How does a small helical protein grip a surface where charged side chains crowd around patches of nonpolar carbon? Covering those patches releases water, but every charge buried along the way needs a new partner. That is the problem posed by our target, a chloroplast adenylate kinase from green plants. Nothing here has been tested at the bench: the structures and every effect on binding are computed.

The target sequence is: ALADPLKVMISGAPASGKGTQCELIKTKYQLAHISAGDLLRAEIAAGSENGKRAKEFMEKGQLVPDEIVVNMVKERLRQPDAQENGWLLDGYPRSYSQAMALETLEIRPDTFILLDVPDELLVERVVGRRLDPVTGKIYHLKYSPPENEEIASRLTQRFDDTEEKVKLRLETYYQNIESLLSTYENIIVKVQGDATVDAVFAKIDELLGSILEKKNEMVSST

We start from this three-helix minibinder: MKLTREEAIEALKKYQLQLFEAIEEEGLDYDSFDADDDFVIFVMLNSENPEDALEDFIEYLKEQQ

Predicted starting complex, target first:
């Protein structure tokens, strides 16, 4: 009820299904969905004060300082929807420095959901994907193969769907997430993502429902 | 010849604003920090002109919509 809504961080490797789960969480729990990269881009496009400052760094060939982005997140979290309904912070923080900046501002989640899919399955999900350039239909050589040889013969593979590129994306992800594990160790919950979309969401839903029940007990308890 | 991750990050710094502007201009629903990471990987795997790599990478992002 009164001011203890869900505050969730979520992370997952490329092809882990994070985006799908974010949509399901947002839909069921009505959380304000916050993507820090989208927020930064929107601020730059709108020409806001923080956007102008960030743009100046980029024009000089410099990365945007963490404090500018964290302040954008802070301002976004103060808006009525996030304050009243709770929030889902998607793919941020991405470094120890960013996590510490959030902590300094006392921005703390109730839980940090880490979607856990074995690398082998992540690679398989991406590497088997094919595009029919005639129809635009997406196939997967194992899970959703083309109906006939004519279609099969014309399929193309996206340049980033090779095993080499997938492994490099995974390395980037693991480097980013490793720096955060100790910071959030007490609230990280690994959710096995090697199941159907609905089965994965059922596990997330049970977790979030449990947290809400605990929060309601604390609020109603005198 | 492939670039190191450090060399690719320097390319990102040079083209990051153009990448952000292209994502906004094309109306792509894609987190810009994820795009940064993927662009670094794209540059690492190509020894060609980074300016042309940026254009090719933007087309890749459009296909993911």
């Amino acid at each position: 009820a009164l001011a203890d809504p869900l505050k969730v961080m979520i992370s997952g490797a490329p092809a882990s299904g994070k985006g799908t789960q974010c949509e399901l969480i947002k839909t069921k729990y009505q959380l304000a969905h916050i993507s820090a990269g989208d927020l930064l881009r929107a601020e730059i496009a709108a020409g806001s004060e923080n956007g102008k400052r960030a743009k100046e760094f980029m024009e000089k060939g410099q990365l945007v300082p963490d404090e500018i982005v964290v302040n954008m997140v802070k301002e976004r979290l103060r808006q009525p929807d996030a304050q009243e309904n709770g929030w889902l912070l998607d793919g941020y923080p991405r470094s120890y420095s960013q996590a510490m900046a959030l902590e300094t501002l006392e921005i703390r989640p109730d839980t940090f959901i880490l979607l856990d899919v074995p690398d082998e399955l992540l690679v398989e999900r991406v590497v088997g994907r094919r595009l029919d350039p005639v129809t635009g239909k997406i196939y997967h050589l194992k899970y959703s193969p083309p109906e006939n040889e004519e279609i099969a013969s014309r399929l193309t593979q996206r340049f980033d769907d090779t095993e080499e590129k997938v492994k490099l994306r995974l390395e980037t992800y693991y480097q980013n997430i490793e720096s955060l594990l100790s910071t959030y160790e007490n609230i990280i919950v690994k959710v096995q993502g090697d199941a159907t979309v609905d089965a994965v969401f059922a596990k997330i839903d049970e977790l979030l429902g449990s947290i809400l029940e605990k929060k309601n007990e604390m609020v109603s308890s005198t | 010849m492939k670039l190191t991750r450090e060399e690719a990050i320097e390319a990102l710094k040079k083209y990051q604003l153009q990448l952000f502007e292209a994502i906004e201009e094309e109306g792509l629903d894609y987190d810009s920090f994820d795009a940064d990471d993927d662009f670094v990987i794209f540059v690492m795997l190509n020894s060609e002109n980074p300016e042309d790599a940026l254009e090719d990478f933007i087309e890749y992002l459009k296909e993911q919509q």

The binder's first helix lies along the target's Arg41, Met58 and Leu63, while its second reaches from Gly37 and Arg94 across to Phe159 and Leu168. Each step mutates the best binder so far, which we call the baseline.

We begin with Q16L/Q64L, and the variant is predicted to bind far less strongly than the baseline. The binder's Gln16, in the first helix, rests on the target's Met58, while Gln64, in the third, only grazes Arg158. Leucine removes the hydrogen-bonding amide at both positions. The variant has no reliable pose, so we cannot trace the damage to either, and we keep the starting design.

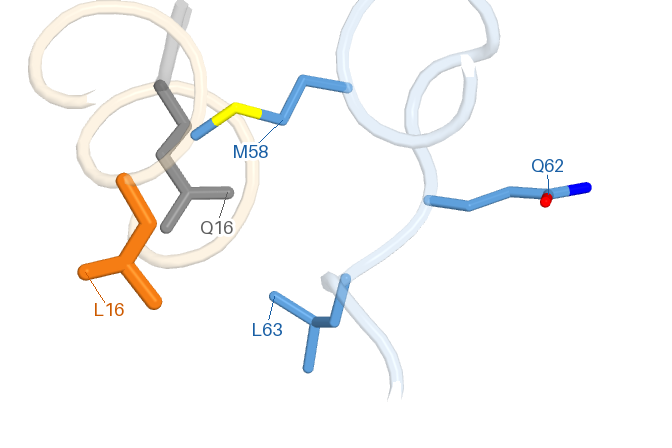
Q16L overlaid on the earlier pose near the target's Met58, Gln62 and Leu63, with the old side chain gray, the new one orange and target residues blue. Throughout, dashed lines are the polar contacts of just the one model drawn; the discussion ignores those that don't recur across predictions.

Think of the next step, K13M/F20L, as a predicted upgrade to binding. Both mutations sit in the first helix. Met13 keeps lysine's contacts with the target's Gly61 and Leu63 and adds Gln62. Leu20 meets the same target residues as phenylalanine: Leu40, Arg41, Ile44 and Met58. Meanwhile, the binder's Gln16 gains a hydrogen bond to the target's Gln62 backbone, and Glu21 a salt bridge to Lys55. Perhaps the helix seats better. We carry both mutations forward.

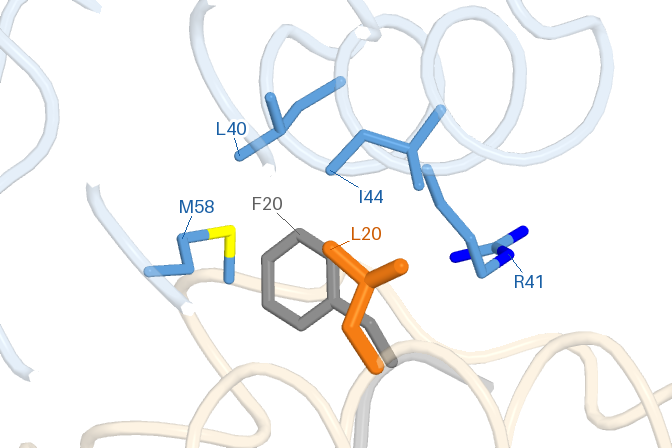
F20L beside the target's Leu40, Arg41, Ile44 and Met58.

What M13K/D36Q/N46E does to predicted binding is strengthen it. The restored Lys13 gives up the target's Gln62. In the second helix, Gln36 brushes the target's Met58, where aspartate had no steady partner. Glu46 turns asparagine's glancing contacts into packing on the target's Phe159 and Lys165, with a salt bridge to that lysine. This charge pairing plausibly helps, although the binder's Leu20 slips off Arg41 and Ile44 and Glu21 loses its bridge. All three mutations enter the baseline.

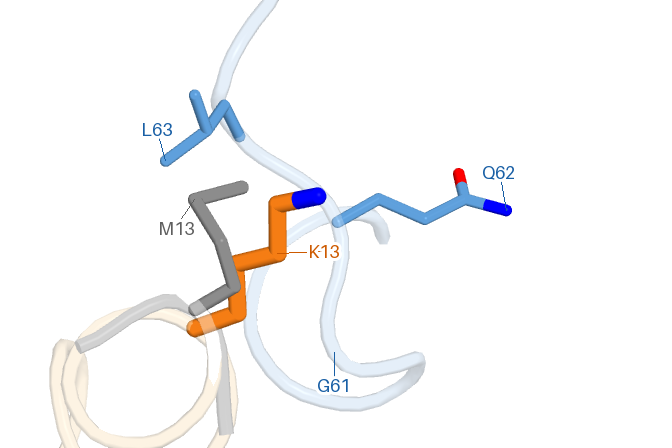
M13K beside the target's Gly61, Gln62 and Leu63.

For F33L/I41F, the model expects much weaker binding than the baseline's. In the second helix, the binder's Phe33 lies against the target's Ala36, Gly37, Leu40, Val69, Tyr92 and Arg94. The smaller leucine loses Leu40 and Val69. Phe41 keeps isoleucine's contacts with the target's Leu168 and Arg169 but drops Lys165. Thinner packing at both positions may explain the loss, and the pair is set aside.

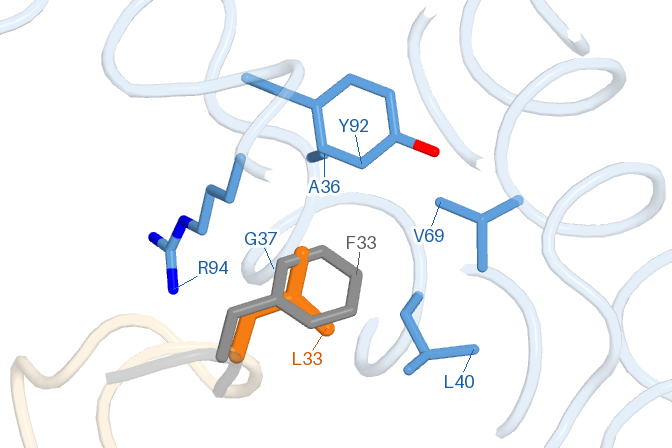
F33L among the target's Ala36, Gly37, Leu40, Val69, Tyr92 and Arg94.

Think of L17Q/L20R as a severe downgrade to computed binding. In the baseline, the binder's Leu17 lies on the target's Lys55, Met58 and Glu59, and Leu20 on Leu40 and Met58. The mutations make this oily face polar and put a positive charge near the target's Arg41. Either could be costly, but the model cannot place the variant with confidence. Both leucines stay.

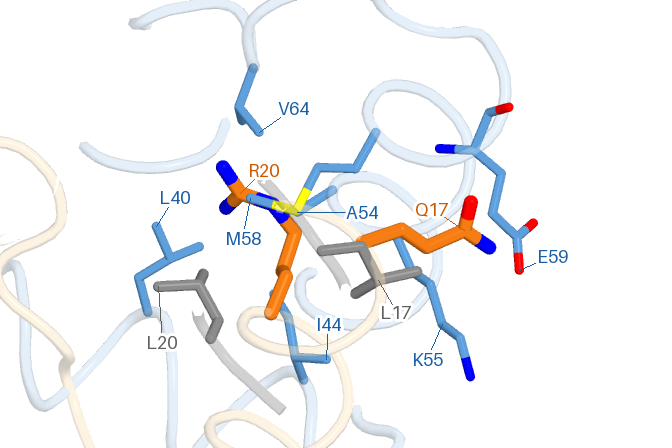
L17Q/L20R overlaid on the earlier pose near the target's Leu40, Ile44, Lys55, Met58 and Glu59.

What S32L/I41F does in the model is strengthen binding. At the start of the second helix, Ser32 hydrogen-bonds to the target's Gly37 backbone and Arg41. Leucine trades those bonds for packing on Gly37, Leu40 and Arg41, whose long stem offers nonpolar surface. Phe41 again drops the target's Lys165, but now adds Phe159 and Thr172 to Leu168 and Arg169. The same phenylalanine evidently fits differently in different company. This pair joins the baseline.

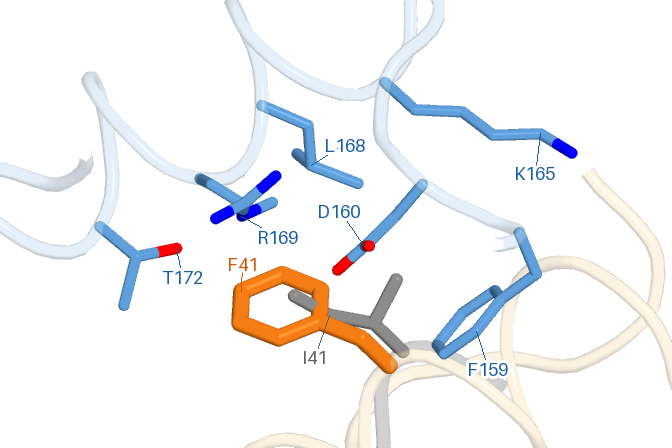
I41F beside the target's Phe159, Lys165, Leu168, Arg169 and Thr172.

With F33L/L45Y, the variant is predicted to bind about as strongly as the baseline. Leu33 again loses the target's Leu40 and Val69, and Tyr45, in the second helix, keeps Leu168 but loses Lys165. Why is Leu33 alongside Phe41 tolerated now? Possibly the binder's Leu32 compensates by covering Leu40, or the new salt bridge from its Asp38 to the target's Arg169 helps. The baseline stands.

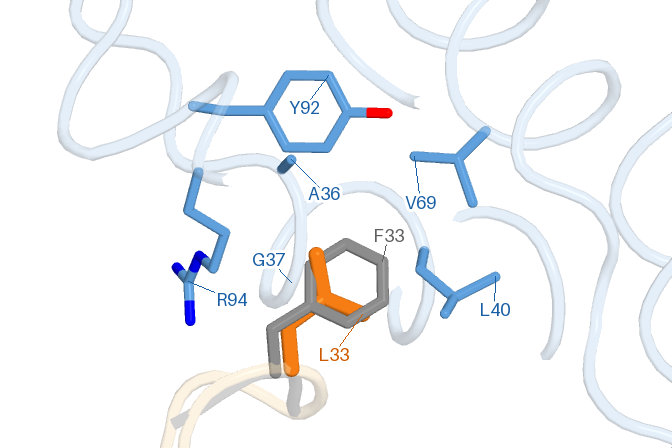
F33L beside the target's Ala36, Gly37, Leu40, Val69 and Tyr92.

Think of L28W/D38W as a large predicted downgrade. The binder's Leu28, in the loop after the first helix, bonds to the target's Arg41 through its backbone. Its Asp38, in the second helix, pairs with the target's Arg158, despite the like charge of Asp160 nearby. Tryptophans remove that pairing and might distort the loop, though with no trustworthy pose this remains conjecture. Neither is kept.

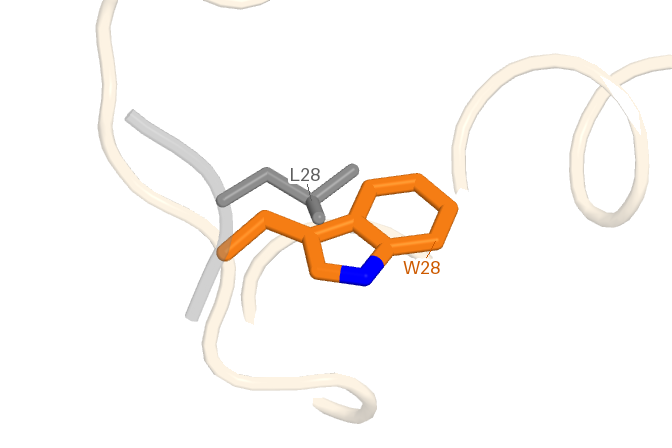
L28W overlaid on the earlier pose, with no target residue close enough to draw.

What D29S/D31R does to modelled binding is weaken it sharply. In that same loop, Asp29 only skims the target's Arg41, but Asp31 hydrogen-bonds to Ser35 and the backbone of Gly37 and Asp38. Arginine is longer and cannot accept hydrogen bonds as a carboxylate does, so it is the likelier culprit. Still, the pose is uncertain and neither mutation is isolated. We retain both aspartates.

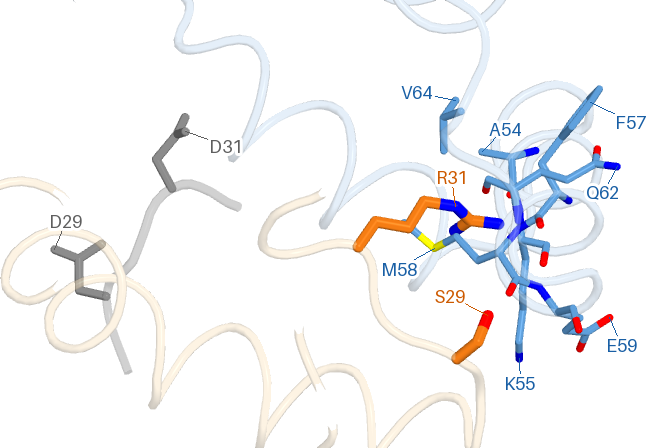
D29S/D31R overlaid on the earlier pose, with the target's Lys55, Phe57, Met58 and Glu59 drawn.

For Y30I/L45K, binding is expected to roughly match the baseline's. Ile30 loses the loop's backbone bond from this position to the target's Arg41, while Lys45 leaves Lys165 but still packs on Leu168, presumably through its carbon stem. The binder's Asp38 switches partners, from the target's Arg158 to Arg169, and Leu20 regains Met58. Gains and losses may cancel, and we adopt neither mutation.

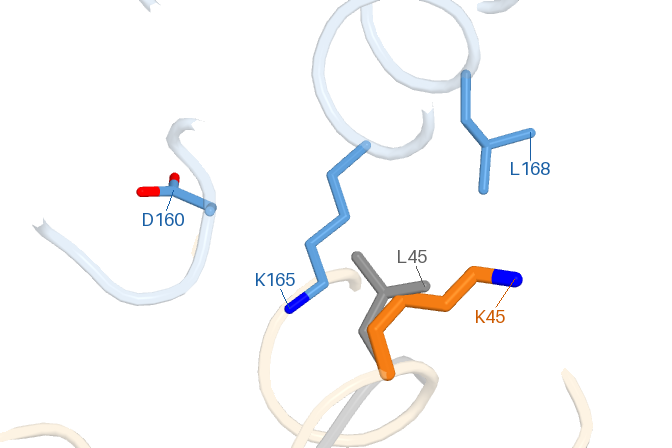
L45K beside the target's Asp160, Lys165 and Leu168.

Think of D29T/F57M as a major downgrade in predicted binding. The binder's Asp29 and third-helix Phe57 make only fleeting contact with the target's Arg41 and Phe159, respectively, and their replacements make no steady contact. Elsewhere, the binder's Asp38 loses the target's Arg158, and Phe41 loses Phe159. But those losses were tolerated in the previous step, so the contacts do not explain this drop. The baseline is unchanged.

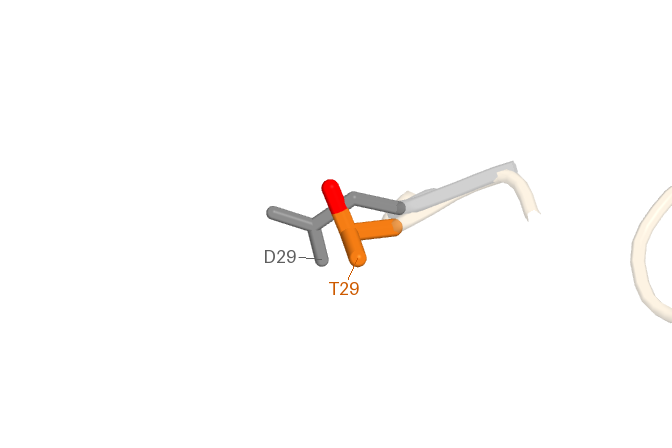
D29T, with no target residue near enough to be shown.

What I23L/E63S does to computed binding is strengthen it. Leu23, in the first helix, packs on the target's Arg41 just as isoleucine did. Ser63, in the third, grazes the target's Pro133 as glutamate did, and now Thr156 too. Neighboring leucines of the binder gain more, with Leu17 reaching the target's Glu59 and Leu20 reaching Met58, which suggests a subtle reseating of the first helix. Both mutations are carried forward.

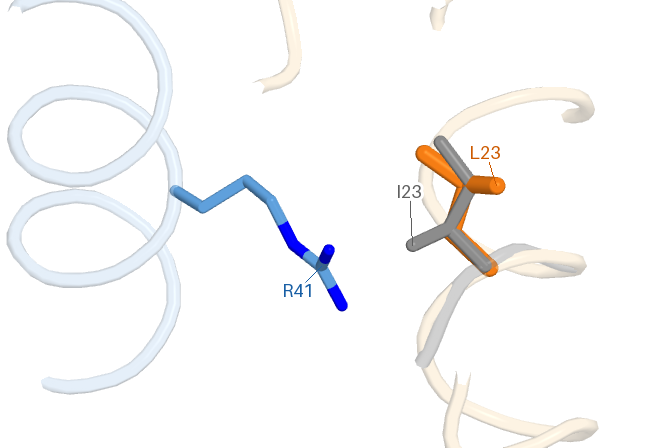
I23L beside the target's Arg41.

With L32R/Y60G, the variant is predicted to bind far more weakly than the baseline. Arginine puts a positive charge where the binder's Leu32 covered the target's Gly37, Leu40 and Arg41. Glycine strips away the third helix's Tyr60, which packs on the target's Arg158 and Phe159 and bonds to the Phe159 backbone. Repulsion, lost packing or a loosened helix could each contribute, but no dependable pose emerges. We discard the pair.

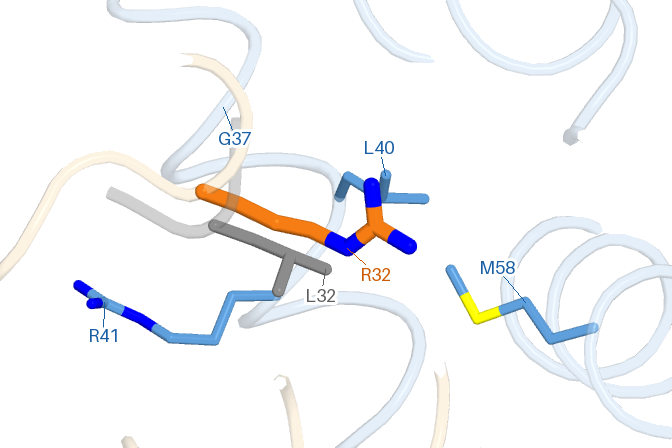
L32R near the target's Gly37, Leu40, Arg41 and Met58.

Think of L20A/L45K as a steep downgrade in the model. Ala20 has no steady contact where leucine spanned the target's Arg41, Ile44 and Met58. Lys45 this time keeps the target's Lys165 and loses Leu168. Since Lys45 was tolerated earlier, suspicion falls on the short alanine, though the surrounding sequence differs. The leucines remain.

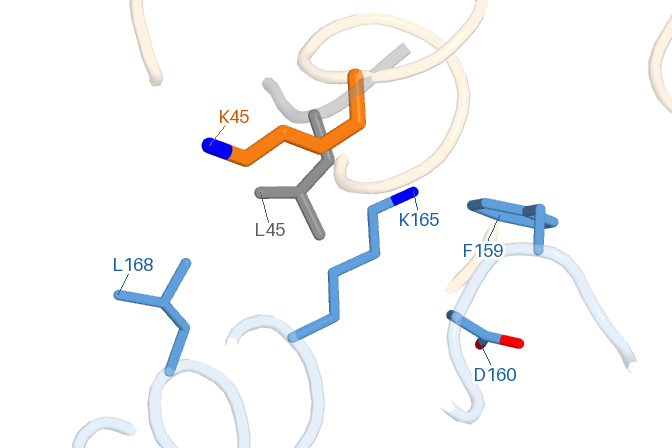
L45K near the target's Phe159, Asp160, Lys165 and Leu168.

What L12A/Q16K does to predicted binding is weaken it greatly. In the first helix, Ala12 loses leucine's hold on the target's Leu63. Lys16 still lies on the target's Met58 but lacks glutamine's hydrogen bond to the Gln62 backbone. Together they probably loosen this end of the helix, and farther off the binder's Gln64 loses its bond to the target's Thr156. We keep neither.

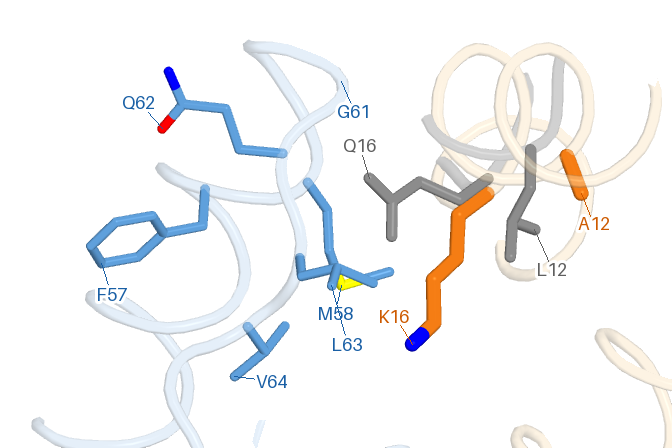
L12A/Q16K beside the target's Met58, Gln62 and Leu63.

For L20I/F41Y, binding is expected to be weaker than the baseline's. Isoleucine, branched closer to the backbone than leucine, keeps the target's Met58 but loses Arg41 and Ile44. Tyr41 retains the target's Phe159, Leu168 and Arg169, and swaps packing on Thr172 for a hydrogen bond. That bond apparently does not repay the lost packing, and the baseline holds.

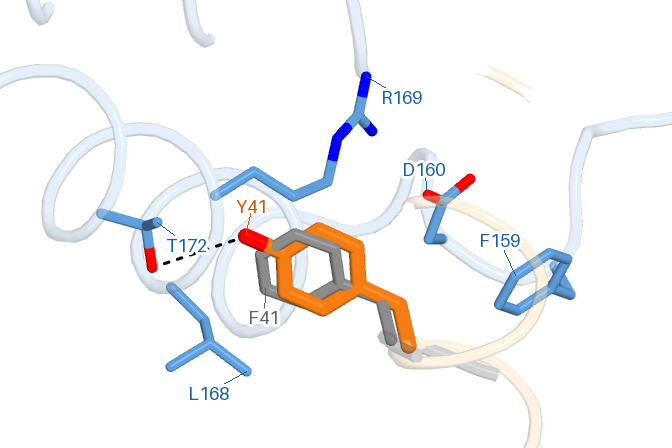
F41Y beside the target's Phe159, Leu168, Arg169 and Thr172.

The best design overall is therefore the one reached with I23L/E63S. It differs from the start by F20L/I23L/S32L/D36Q/I41F/N46E/E63S, has a confidently modelled interface, and is predicted to bind far more strongly.

Its sequence is: MKLTREEAIEALKKYQLQLLEALEEEGLDYDLFDAQDDFVFFVMLESENPEDALEDFIEYLKSQQ

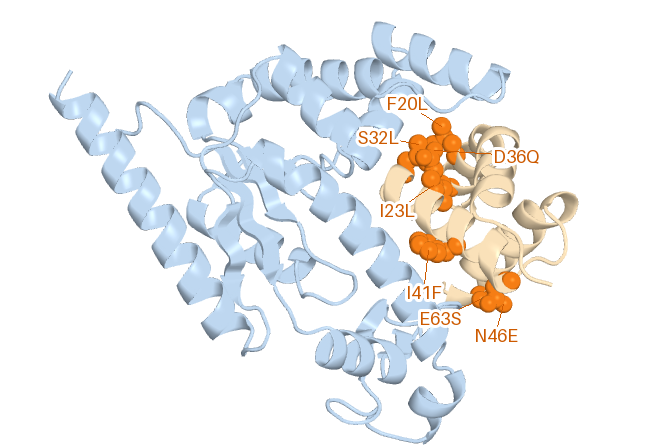
The final complex, with the target pale blue, the binder pale orange and side chains that differ from the start as orange spheres.

So what does this target want? Remembering that these mutations came in groups, the predictions favor leucines at binder positions 12, 17, 20, 23 and 32, covering the target's Leu63, Met58, Ile44, Leu40 and the stem of Arg41. They favor aromatic rings at binder positions 41 and 60 against the target's Phe159. Phe33 supplies further packing, although leucine can serve in some settings, and position 45 tolerates varied long side chains.

Around that packing, the favored binder supplies polar partners: Gln16 for the target's Gln62 backbone, Asp31 for Ser35 and the nearby backbone, and acids at 24, 34, 37, 38 and 46 for the target's Arg41, Arg94, Arg158 and Lys165. The predictions argue against shrinking binder positions 12, 20 or 60, replacing Gln16, putting arginine at 20, 31 or 32, or adding tryptophans at 28 and 38. They also counsel care with Asp29 and Phe57, where even faint contacts are no guarantee that residues can be changed freely.